# A nanobody on the helical face of Aboo_0645

The starting design is a nanobody (VHH) that lays its CDR loops and part of its framework against a mostly helical surface of the archaeal UPF0147 protein Aboo_0645. All structures here are computed models, and the binding outcomes drawn from them are predictions, not measurements.

Target sequence: MSDKDKLYQEIVSMMEELSEDTSLPRNIRKGISNAKDILTKKEQALDVRIASAIFALDEIANDPNIPVHGRTMVYMIMGKLETLSKELSS

Starting nanobody: QWQLVESGGGLVQAGGSLRLSCTASGFTGTIEVMGWYRQTAGNEREWVAFITSRGSTVYADSVKGRFTISRDNAKNTVYLQMNSLKPEDTAVYYCAARIRDIYGGRKYWGQGTPVTVSS

Computed backbone of the complex, before any changes:
């Protein structure tokens, strides 16, 4: 399993866990689930899936009602997606 | 003056077509992705379609096969060709873009353009 595959699976797992975290408001959980849905559209190219997932998560990170732990986790997921994106270019 | 400006919305009968456009202006940096969300009354925005600077596309299942996203890089414009429209496609359509400069990437939104599909 390549390093890129491990990072991808880690990101998906983080999104799954956060989308089910009942300490987060429902709209935040739905937004994370939507971002995961975009990322996991396996019939589409990975580059557009990553860019679009980051795009979706940025909206969630700026929601004024997101608890601090949720915002932190969303930023971590976005950072890992940025890393994955750079690995595709190299 | 920088902004995302949508156009092309309106009223159409079911089975009809509309073409939305969105132009990004006044930005410095690279547009990484542009695309569309839509929002029905009382609901959260949902993603519709996105396109990257390389032309790669992704579609929501509800619109795949009926909607086509495309771009004109020279004009920093994306288009959403919406065919075989259904009443459930009625929504305010928002253009959005992620633009990266030397300080990082940021997300920008348009004001929205309403689309009504009558049965």
């Amino acid at each position: 399993m390549s390093d890129k595959d491990k990072l991808y699976q880690e990101i998906v797992s983080m999104m799954e866990e956060l989308s089910e975290d009942t300490s987060l408001p429902r709209n935040i959980r739905k937004g994370i689930s939507n971002a995961k849905d975009i990322l996991t559209k396996k019939e589409q190219a990975l580059d557009v899936r990553i860019a679009s997932a980051i795009f979706a998560l940025d909206e969630i990170a700026n929601d004024p009602n997101i608890p601090v732990h949720g915002r932190t986790m969303v930023y971590m997921i976005m950072g890992k997606l940025e890393t994955l994106s750079k690995e595709l270019s190299s | 003056q920088w902004q995302l400006v949508e156009s092309g919305g309106g009223l159409v009968q079911a089975g009809g077509s509309l073409r939305l456009s969105c132009t990004a202006s006044g930005f410095t940096g690279t547009i990484e992705v542009m695309g569309w969300y839509r929002q029905t009354a009382g609901n959260e925005r949902e993603w519709v379609a996105f396109i990257t600077s390389r032309g790669s596309t992704v579609y929501a299942d509800s619109v795949k096969g009926r909607f086509t996203i495309s771009r004109d890089n020279a004009k920093n414009t994306v288009y959403l060709q919406m065919n075989s429209l259904k009443p459930e496609d009625t929504a305010v359509y928002y253009c959005a873009a992620r633009i990266r400069d030397i300080y990082g990437g940021r997300k920008y939104w348009g004001q929205g353009t309403p689309v009504t599909v009558s049965s």

Numbering runs sequentially along each chain, without an antibody scheme. The target's Phe55 sits among binder Val33, Phe50, Ala96, Arg98 and Lys107, while Thr52, Ser56 and Val58 of CDR2 gather around target Val48. Framework Trp47 rests on the target's Ile38 and Lys41. Salt bridges join binder Asp61, Lys64, Arg100 and Lys107 to target Lys41, Glu43, Glu82 and Glu59, respectively. Each round edits the parent, meaning the best nanobody so far.

## Around target Phe55 and Val48

Round 1 puts lysine in place of Phe50 in CDR2 and isoleucine in place of Lys107 in CDR3, and the variant underperforms the parent in silico. Both original residues touch target Phe55, and Lys107 also hydrogen-bonds to its backbone and pairs with target Glu59. The variant has no reliable pose, so its contacts are unknown and neither edit can be singled out.

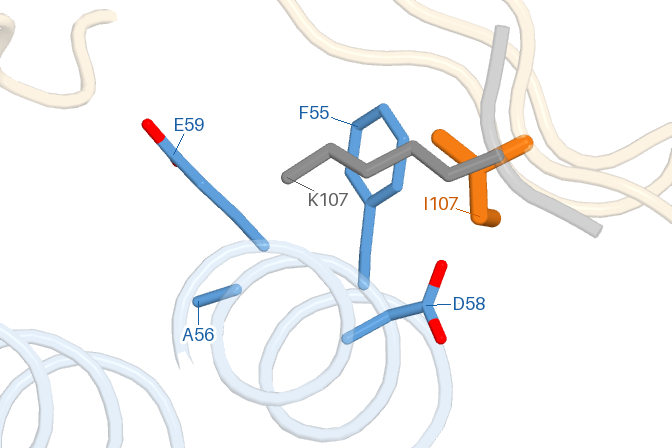
Isoleucine (orange) in place of Lys107 (gray), overlaid on the parent's pose, with target Phe55, Asp58 and Glu59 in blue. Only one of the repeated predictions is pictured each time, with dashes for its possible hydrogen bonds; the text follows the consensus of the predictions, so the two can differ.

With asparagine in place of Ser56 in CDR2, round 2 comes out level with the parent. Serine touches only target Val48, whereas asparagine also reaches Ala45 and hydrogen-bonds to Asp47. The added contacts bring no evident benefit, and the parent stays.

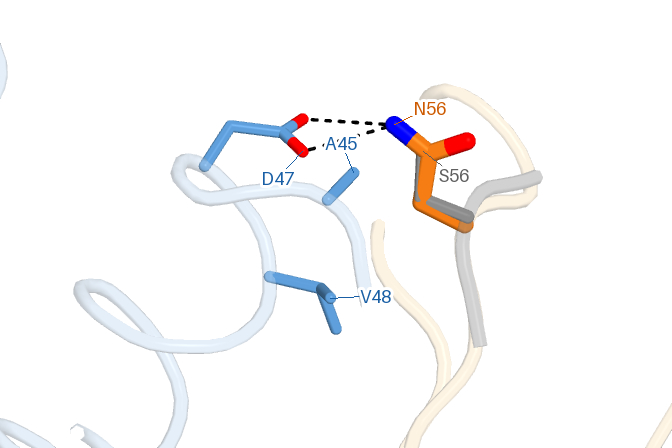
Asparagine in place of Ser56, beside target Ala45, Asp47 and Val48.

Round 3 combines arginine in place of Phe50 with tyrosine in place of Arg98 in CDR3, and it underperforms. In the parent, Phe50 lies against target Ser52 and Phe55, and Arg98 against target Ile54 and Phe55. Burying a charge where a ring was could be costly, but the model cannot place this variant with confidence.

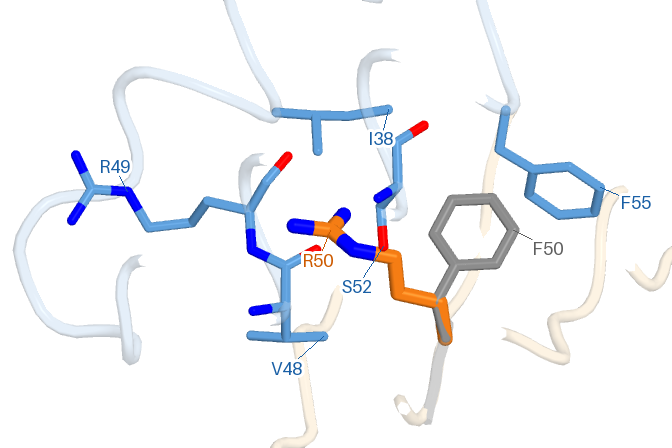
Arginine in place of Phe50, overlaid on the parent's pose near target Val48, Ser52 and Phe55.

Tyrosine in place of Arg98, alone in round 4, also underperforms in silico. This edit is therefore enough to hurt the starting design. No dependable pose shows what replaces the arginine's contacts with target Ile54 and Phe55, so the cause stays open.

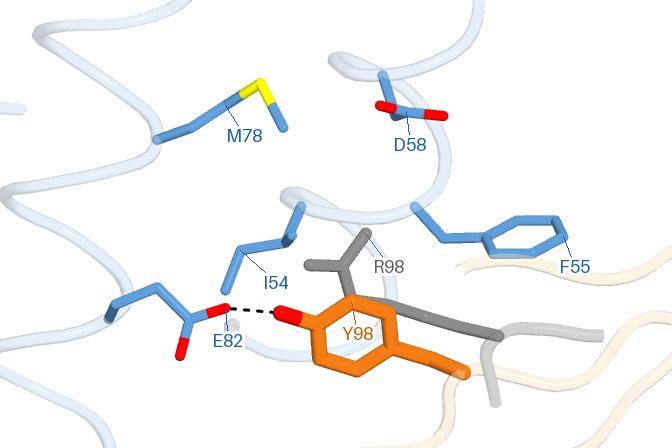
Tyrosine in place of Arg98, with target Ile54, Phe55, Asp58 and Glu82.

## CDR2 and its neighbors

In round 5, isoleucine in place of Val58 outperforms the parent by a wide margin in silico. Both side chains lie against target Lys41, Gln44 and Val48. Since the partners are unchanged, the likely explanation is fit: an extra methylene fills the space more snugly while the side chain stays nonpolar and branched. Ile58 is carried forward.

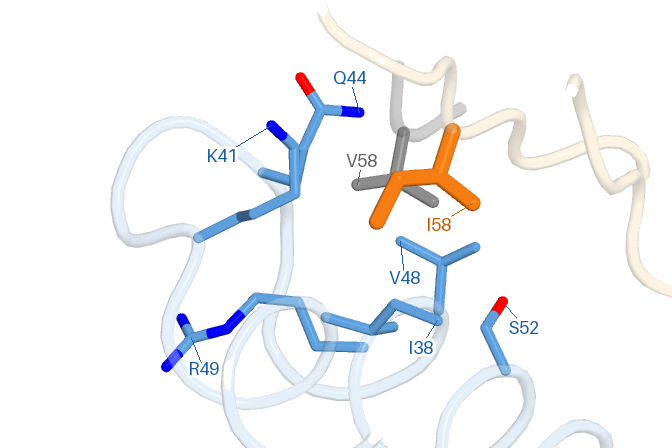
Isoleucine in place of Val58, among target Ile38, Lys41, Gln44 and Val48.

Round 6 tries tyrosine in place of Phe50 and underperforms the new parent. The ring still meets target Ser52 and Phe55, and binder Asp61 is no longer close to the like charge of target Glu43. Neither observation explains the loss, though the added hydroxyl may be awkward to bury.

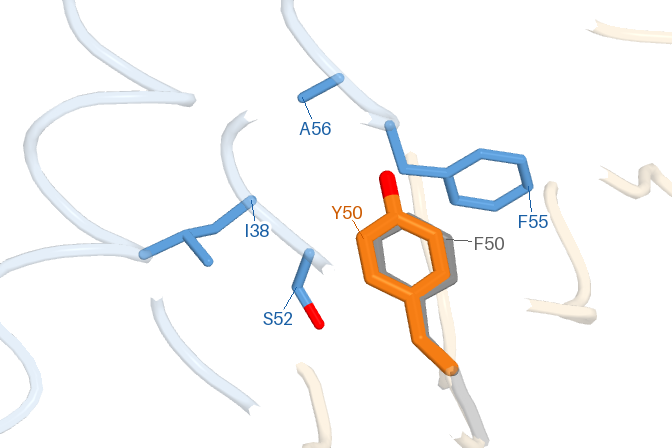
Tyrosine in place of Phe50, near target Ile38, Ser52 and Phe55.

Serine in place of Thr52 and asparagine in place of Ser56 come together in round 7, and the pair outperforms the parent in silico. Both positions keep their contact with target Val48 and now hydrogen-bond to target Asp47, with Asn56 also reaching Ala45. Target Phe55 loses contact with binder Val33 and Arg98 but gains Trp109.

Paired donors on one carboxylate are a plausible source of the gain. The asparagine alone is neutral on an earlier parent and the serine is untested alone, so the benefit may belong to the serine or to the combination. Both edits pass into the parent.

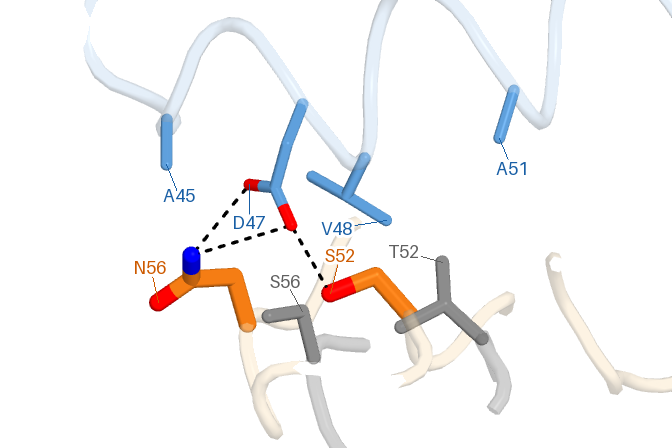
Serine in place of Thr52 and asparagine in place of Ser56, with target Ala45, Asp47 and Val48.

Round 8 puts methionine in place of the binder's Ser52, and the design underperforms. The serine's hydrogen bond to target Asp47 disappears, and methionine only grazes target Val48, Ala51 and Ser52. Binder Asn56 loses its hold on Ala45 and Asp47 too, suggesting that the longer side chain disturbs this whole polar corner. Renewed contacts with target Phe55 and Asn27 do not compensate.

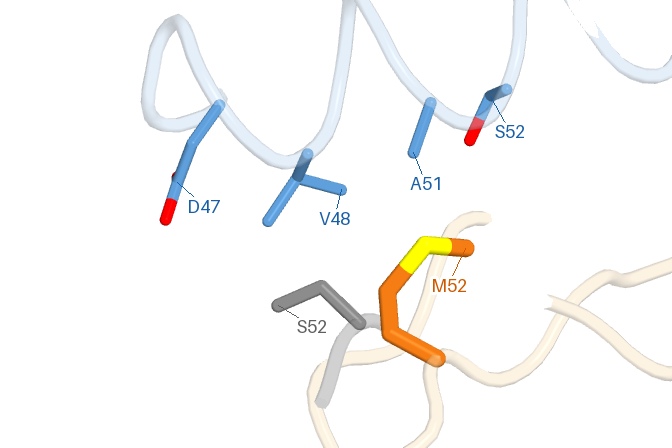
Methionine in place of binder Ser52, near target Asp47, Val48 and Ala51.

Leucine in place of Arg54, in round 9, performs about as well as the parent and is not kept. Either side chain at this CDR2 position merely brushes target Asp47, so the arginine's charge seems to contribute little.

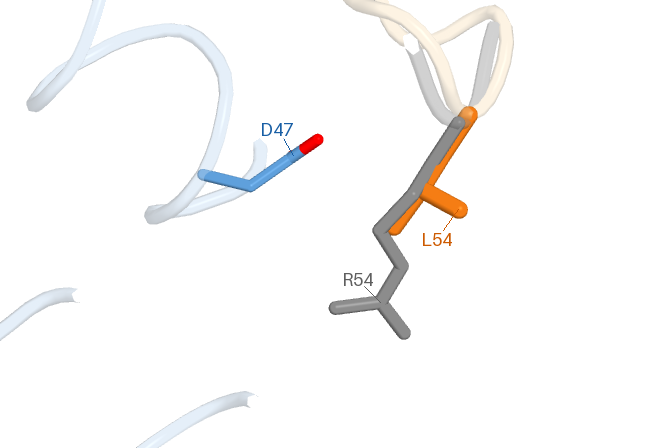
Leucine in place of Arg54, with target Asp47.

Round 10 pairs methionine in place of the binder's Ser52 with tryptophan in place of Ala96 in CDR3, and it underperforms heavily in silico. The nanobody adopts a different pose: position 52 trades target Asp47 and Val48 for Thr72, and position 96 trades target Phe55 for Met73. Methionine alone costs less, so the tryptophan probably adds to the damage, perhaps because an indole cannot fit where alanine meets Phe55.

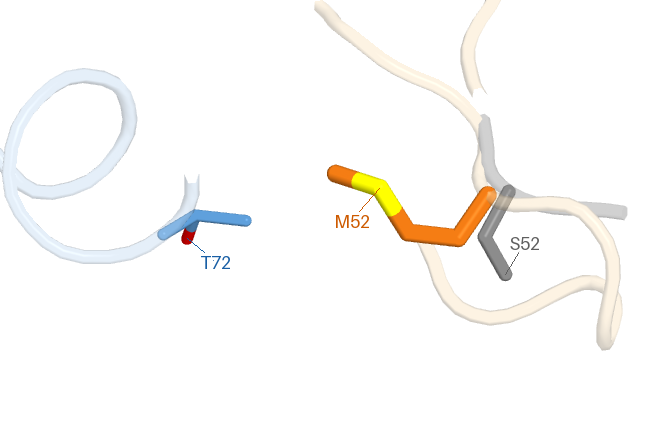
Methionine in place of binder Ser52 near target Thr72, with the parent overlaid on the new pose.

## The loops flanking target Phe55

Glutamate in place of Lys107 leaves round 11 on a par with the parent, which is retained. The lysine lies along target Phe55, Asp58 and Glu59 and forms a salt bridge with Glu59. Glutamate still touches Phe55 and Asp58 but brings negative charge near both acids. That a charge reversal is tolerated suggests the salt bridge is worth little overall.

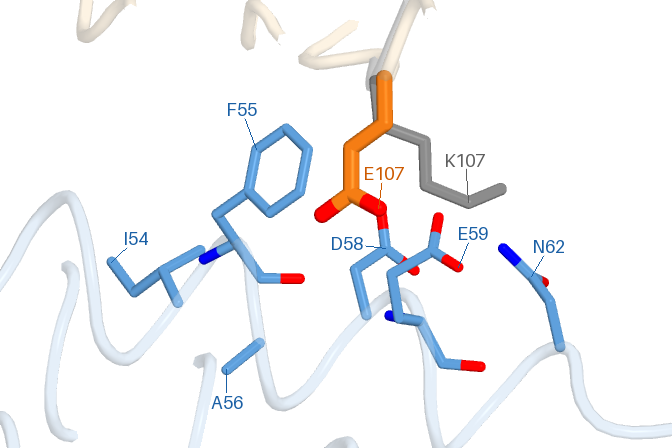
Glutamate in place of Lys107, beside target Phe55, Asp58 and Glu59.

Round 12, with glutamate in place of Val33 in CDR1, underperforms by a large margin. Valine rests on target Ala51, a small nonpolar surface with nothing to offer a carboxylate. The cost of stripping water from that charge is a reasonable guess, although no trustworthy pose is available to support it.

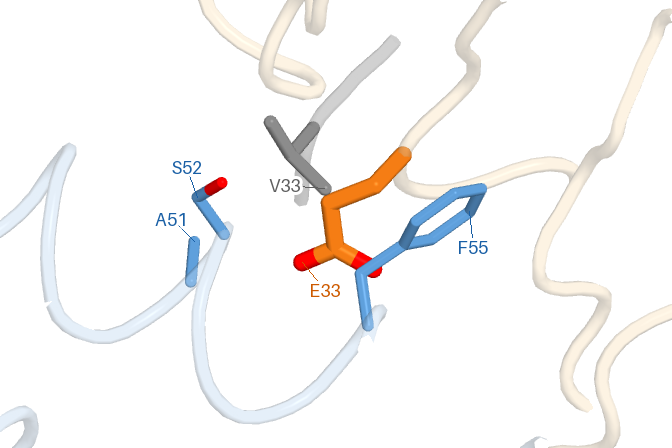
Glutamate in place of Val33, with target Ala51, Ser52 and Phe55.

Round 13 brings leucine in place of Val33 and tyrosine in place of Phe50, and the result underperforms in silico. Leucine extends beyond target Ala51 to Ser52 and Phe55, tyrosine keeps the phenylalanine's partners, and binder Lys107 gains a salt bridge to target Asp58. These contacts do not account for the decline. The tyrosine already hurts alone in round 6, so leucine's own effect is unresolved.

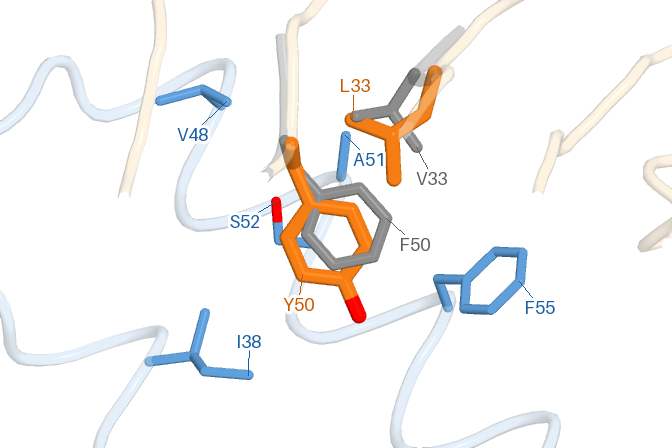
Leucine in place of Val33 and tyrosine in place of Phe50, near target Ala51, Ser52 and Phe55.

With alanine in place of Lys107, round 14 outperforms the parent in silico. Alanine keeps the contact with target Phe55 and gives up Asp58 and Glu59, salt bridge included. The bridge from binder Lys64 to target Glu43 also goes. Since lysine and glutamate fare alike here, the advantage may lie in touching Phe55 without confining a long, charged side chain. Ala107 joins the parent.

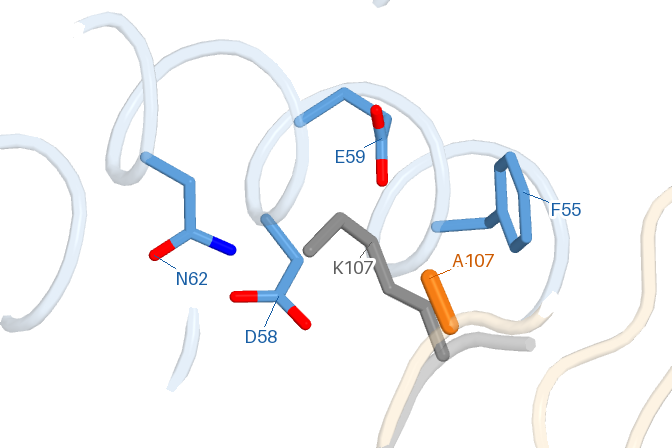
Alanine in place of Lys107, with target Phe55, Asp58 and Glu59.

Alanine in place of Gly105 in CDR3 makes no appreciable difference in round 15. Glycine only skims target Asp58, and alanine finds no consistent partner, as expected at the edge of an interface. The parent keeps its glycine.

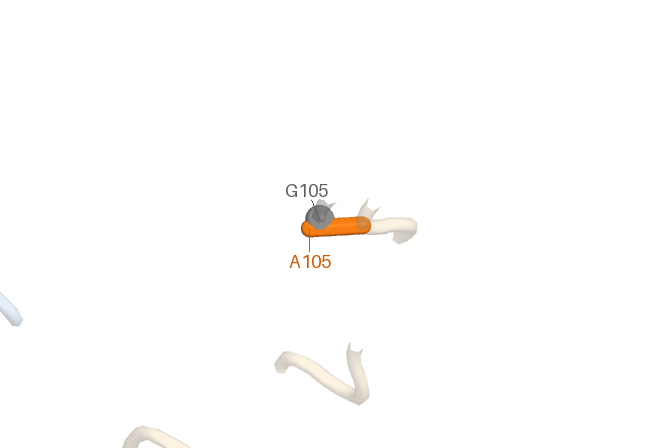
Alanine in place of Gly105, with no target residue near enough to draw.

## The patch between target Ile38 and Val48

Round 16 sets tyrosine in place of Ser52 and glutamate in place of Ile58 in CDR2, and it underperforms severely. In this parent, Ile58 nestles against target Ile38, Lys41, Gln44 and Val48. Glutamate retains only Val48 and sits near the like charge of target Asp47, while tyrosine loses the serine's hydrogen bond and scarcely reaches the target.

The pose shifts, taking binder Trp47 off Ile38 and Val33 off Ala51. New framework contacts, including a salt bridge from Arg45 to target Glu59, do not rescue it. Either edit could be responsible.

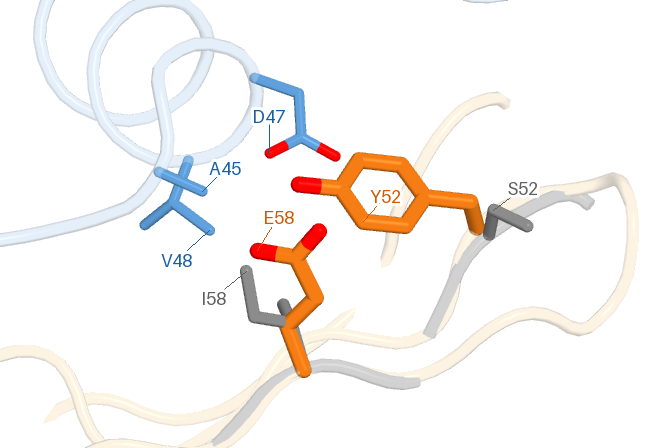
Tyrosine in place of binder Ser52 and glutamate in place of Ile58 near target Ala45, Asp47 and Val48, with the parent overlaid on the new pose.

Histidine in place of Ile58 is the sole edit of round 17, and it greatly underperforms in silico. Histidine keeps target Lys41, Gln44 and Val48, adds Arg49 and hydrogen-bonds to the backbone of Ile38. Binder Lys64 regains its bridge to target Glu43, but Trp47 loses target Lys41. A flat, polar ring appears to be a poor substitute for branched aliphatic packing, even with a new hydrogen bond.

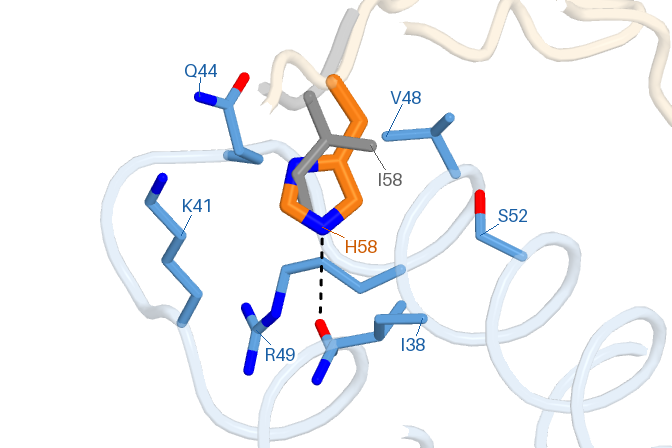
Histidine in place of Ile58, among target Ile38, Lys41, Gln44, Val48 and Arg49.

In round 18 the binder takes phenylalanine in place of Ser52 and tyrosine in place of Ile58, and again underperforms by far. Phenylalanine leans on target Asp47 and Ala51 but cannot supply the serine's hydrogen bond. Tyrosine leaves target Ile38, Lys41 and Gln44, lying instead along Ala45, Asp47 and Val48 and hydrogen-bonding to Asp47. The pose shifts and binder Trp47 loses target Ile38. The rings may be too bulky for the original arrangement, though their effects cannot be separated.

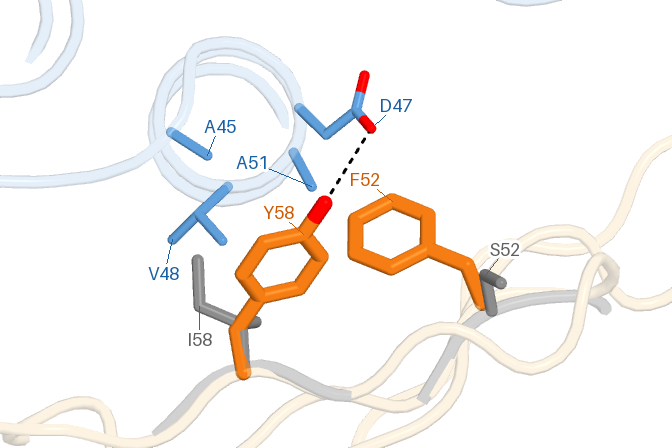
Phenylalanine in place of binder Ser52 and tyrosine in place of Ile58 near target Asp47, Val48 and Ala51, with the parent overlaid on the new pose.

## CDR3 beside target Ile54

Round 19 puts tyrosine in place of Arg98 and roughly matches the parent in silico. Here the arginine touches target Ile54 and forms salt bridges with Asp58 and Glu82. Tyrosine gives up the bridges but lies against Ile54, Phe55 and Asp58, while binder Ala107 gains a backbone hydrogen bond to Asp58 and binder Glu32 is no longer near Glu82.

These changes may offset one another, and Arg98 stays. The same edit hurts in round 4, so its effect seems to depend on the rest of the interface.

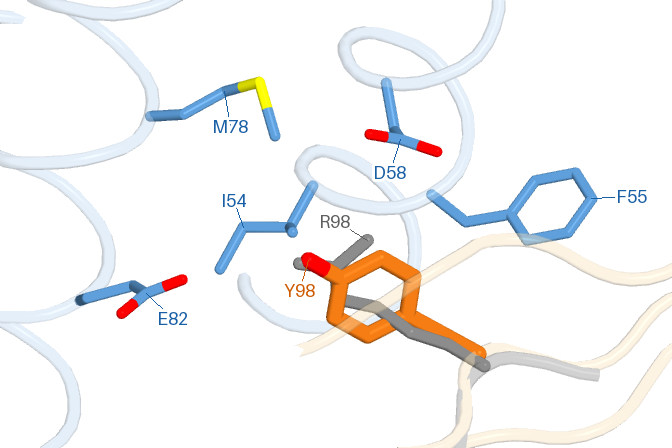
Tyrosine in place of Arg98, beside target Ile54, Phe55, Asp58 and Glu82.

## The whole interface

The best design is the one from round 14, with serine in place of Thr52, asparagine in place of Ser56, isoleucine in place of Val58 and alanine in place of Lys107. It far outperforms the starting design in silico, and its interface is modeled with confidence.

Final nanobody: QWQLVESGGGLVQAGGSLRLSCTASGFTGTIEVMGWYRQTAGNEREWVAFISSRGNTIYADSVKGRFTISRDNAKNTVYLQMNSLKPEDTAVYYCAARIRDIYGGRAYWGQGTPVTVSS

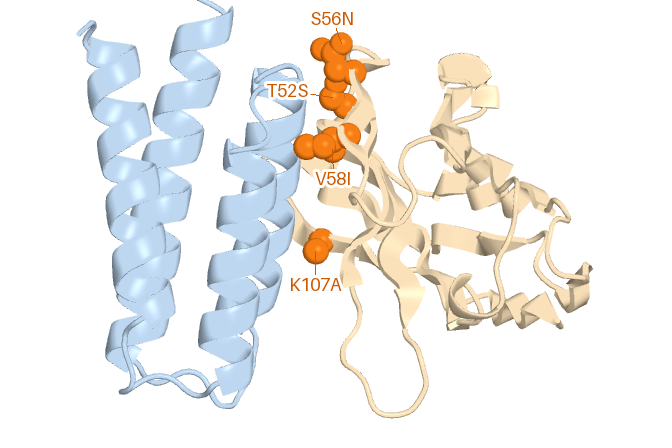
The final complex, with the target pale blue, the binder pale orange and the side chains that differ from the start as orange spheres.

The predictions favor a binder that fits closely around both Val48 and Phe55 of the target. Near Val48, that means a branched aliphatic residue at binder position 58, preferably isoleucine, with Trp47 alongside on target Ile38 and Lys41. Compact hydrogen-bond donors at binder positions 52 and 56, serine and asparagine together, suit the neighboring target Asp47. Around target Phe55 and Ala51, the favored binder keeps Phe50, Val33 and Ala96 and has a small alanine at 107, with framework Tyr37 and Trp109 also meeting the target's ring.

The models disfavor histidine at binder position 58, methionine at 52, glutamate at 33 and even tyrosine at 50, as well as the combinations that add bulk at 52 along with changes at 58 or 96. Positive charge at binder positions 54 and 107 appears dispensable, and Arg98 matters in one background but little in another. On this surface, predicted binding seems to follow side-chain size and fit more closely than added contacts or salt bridges.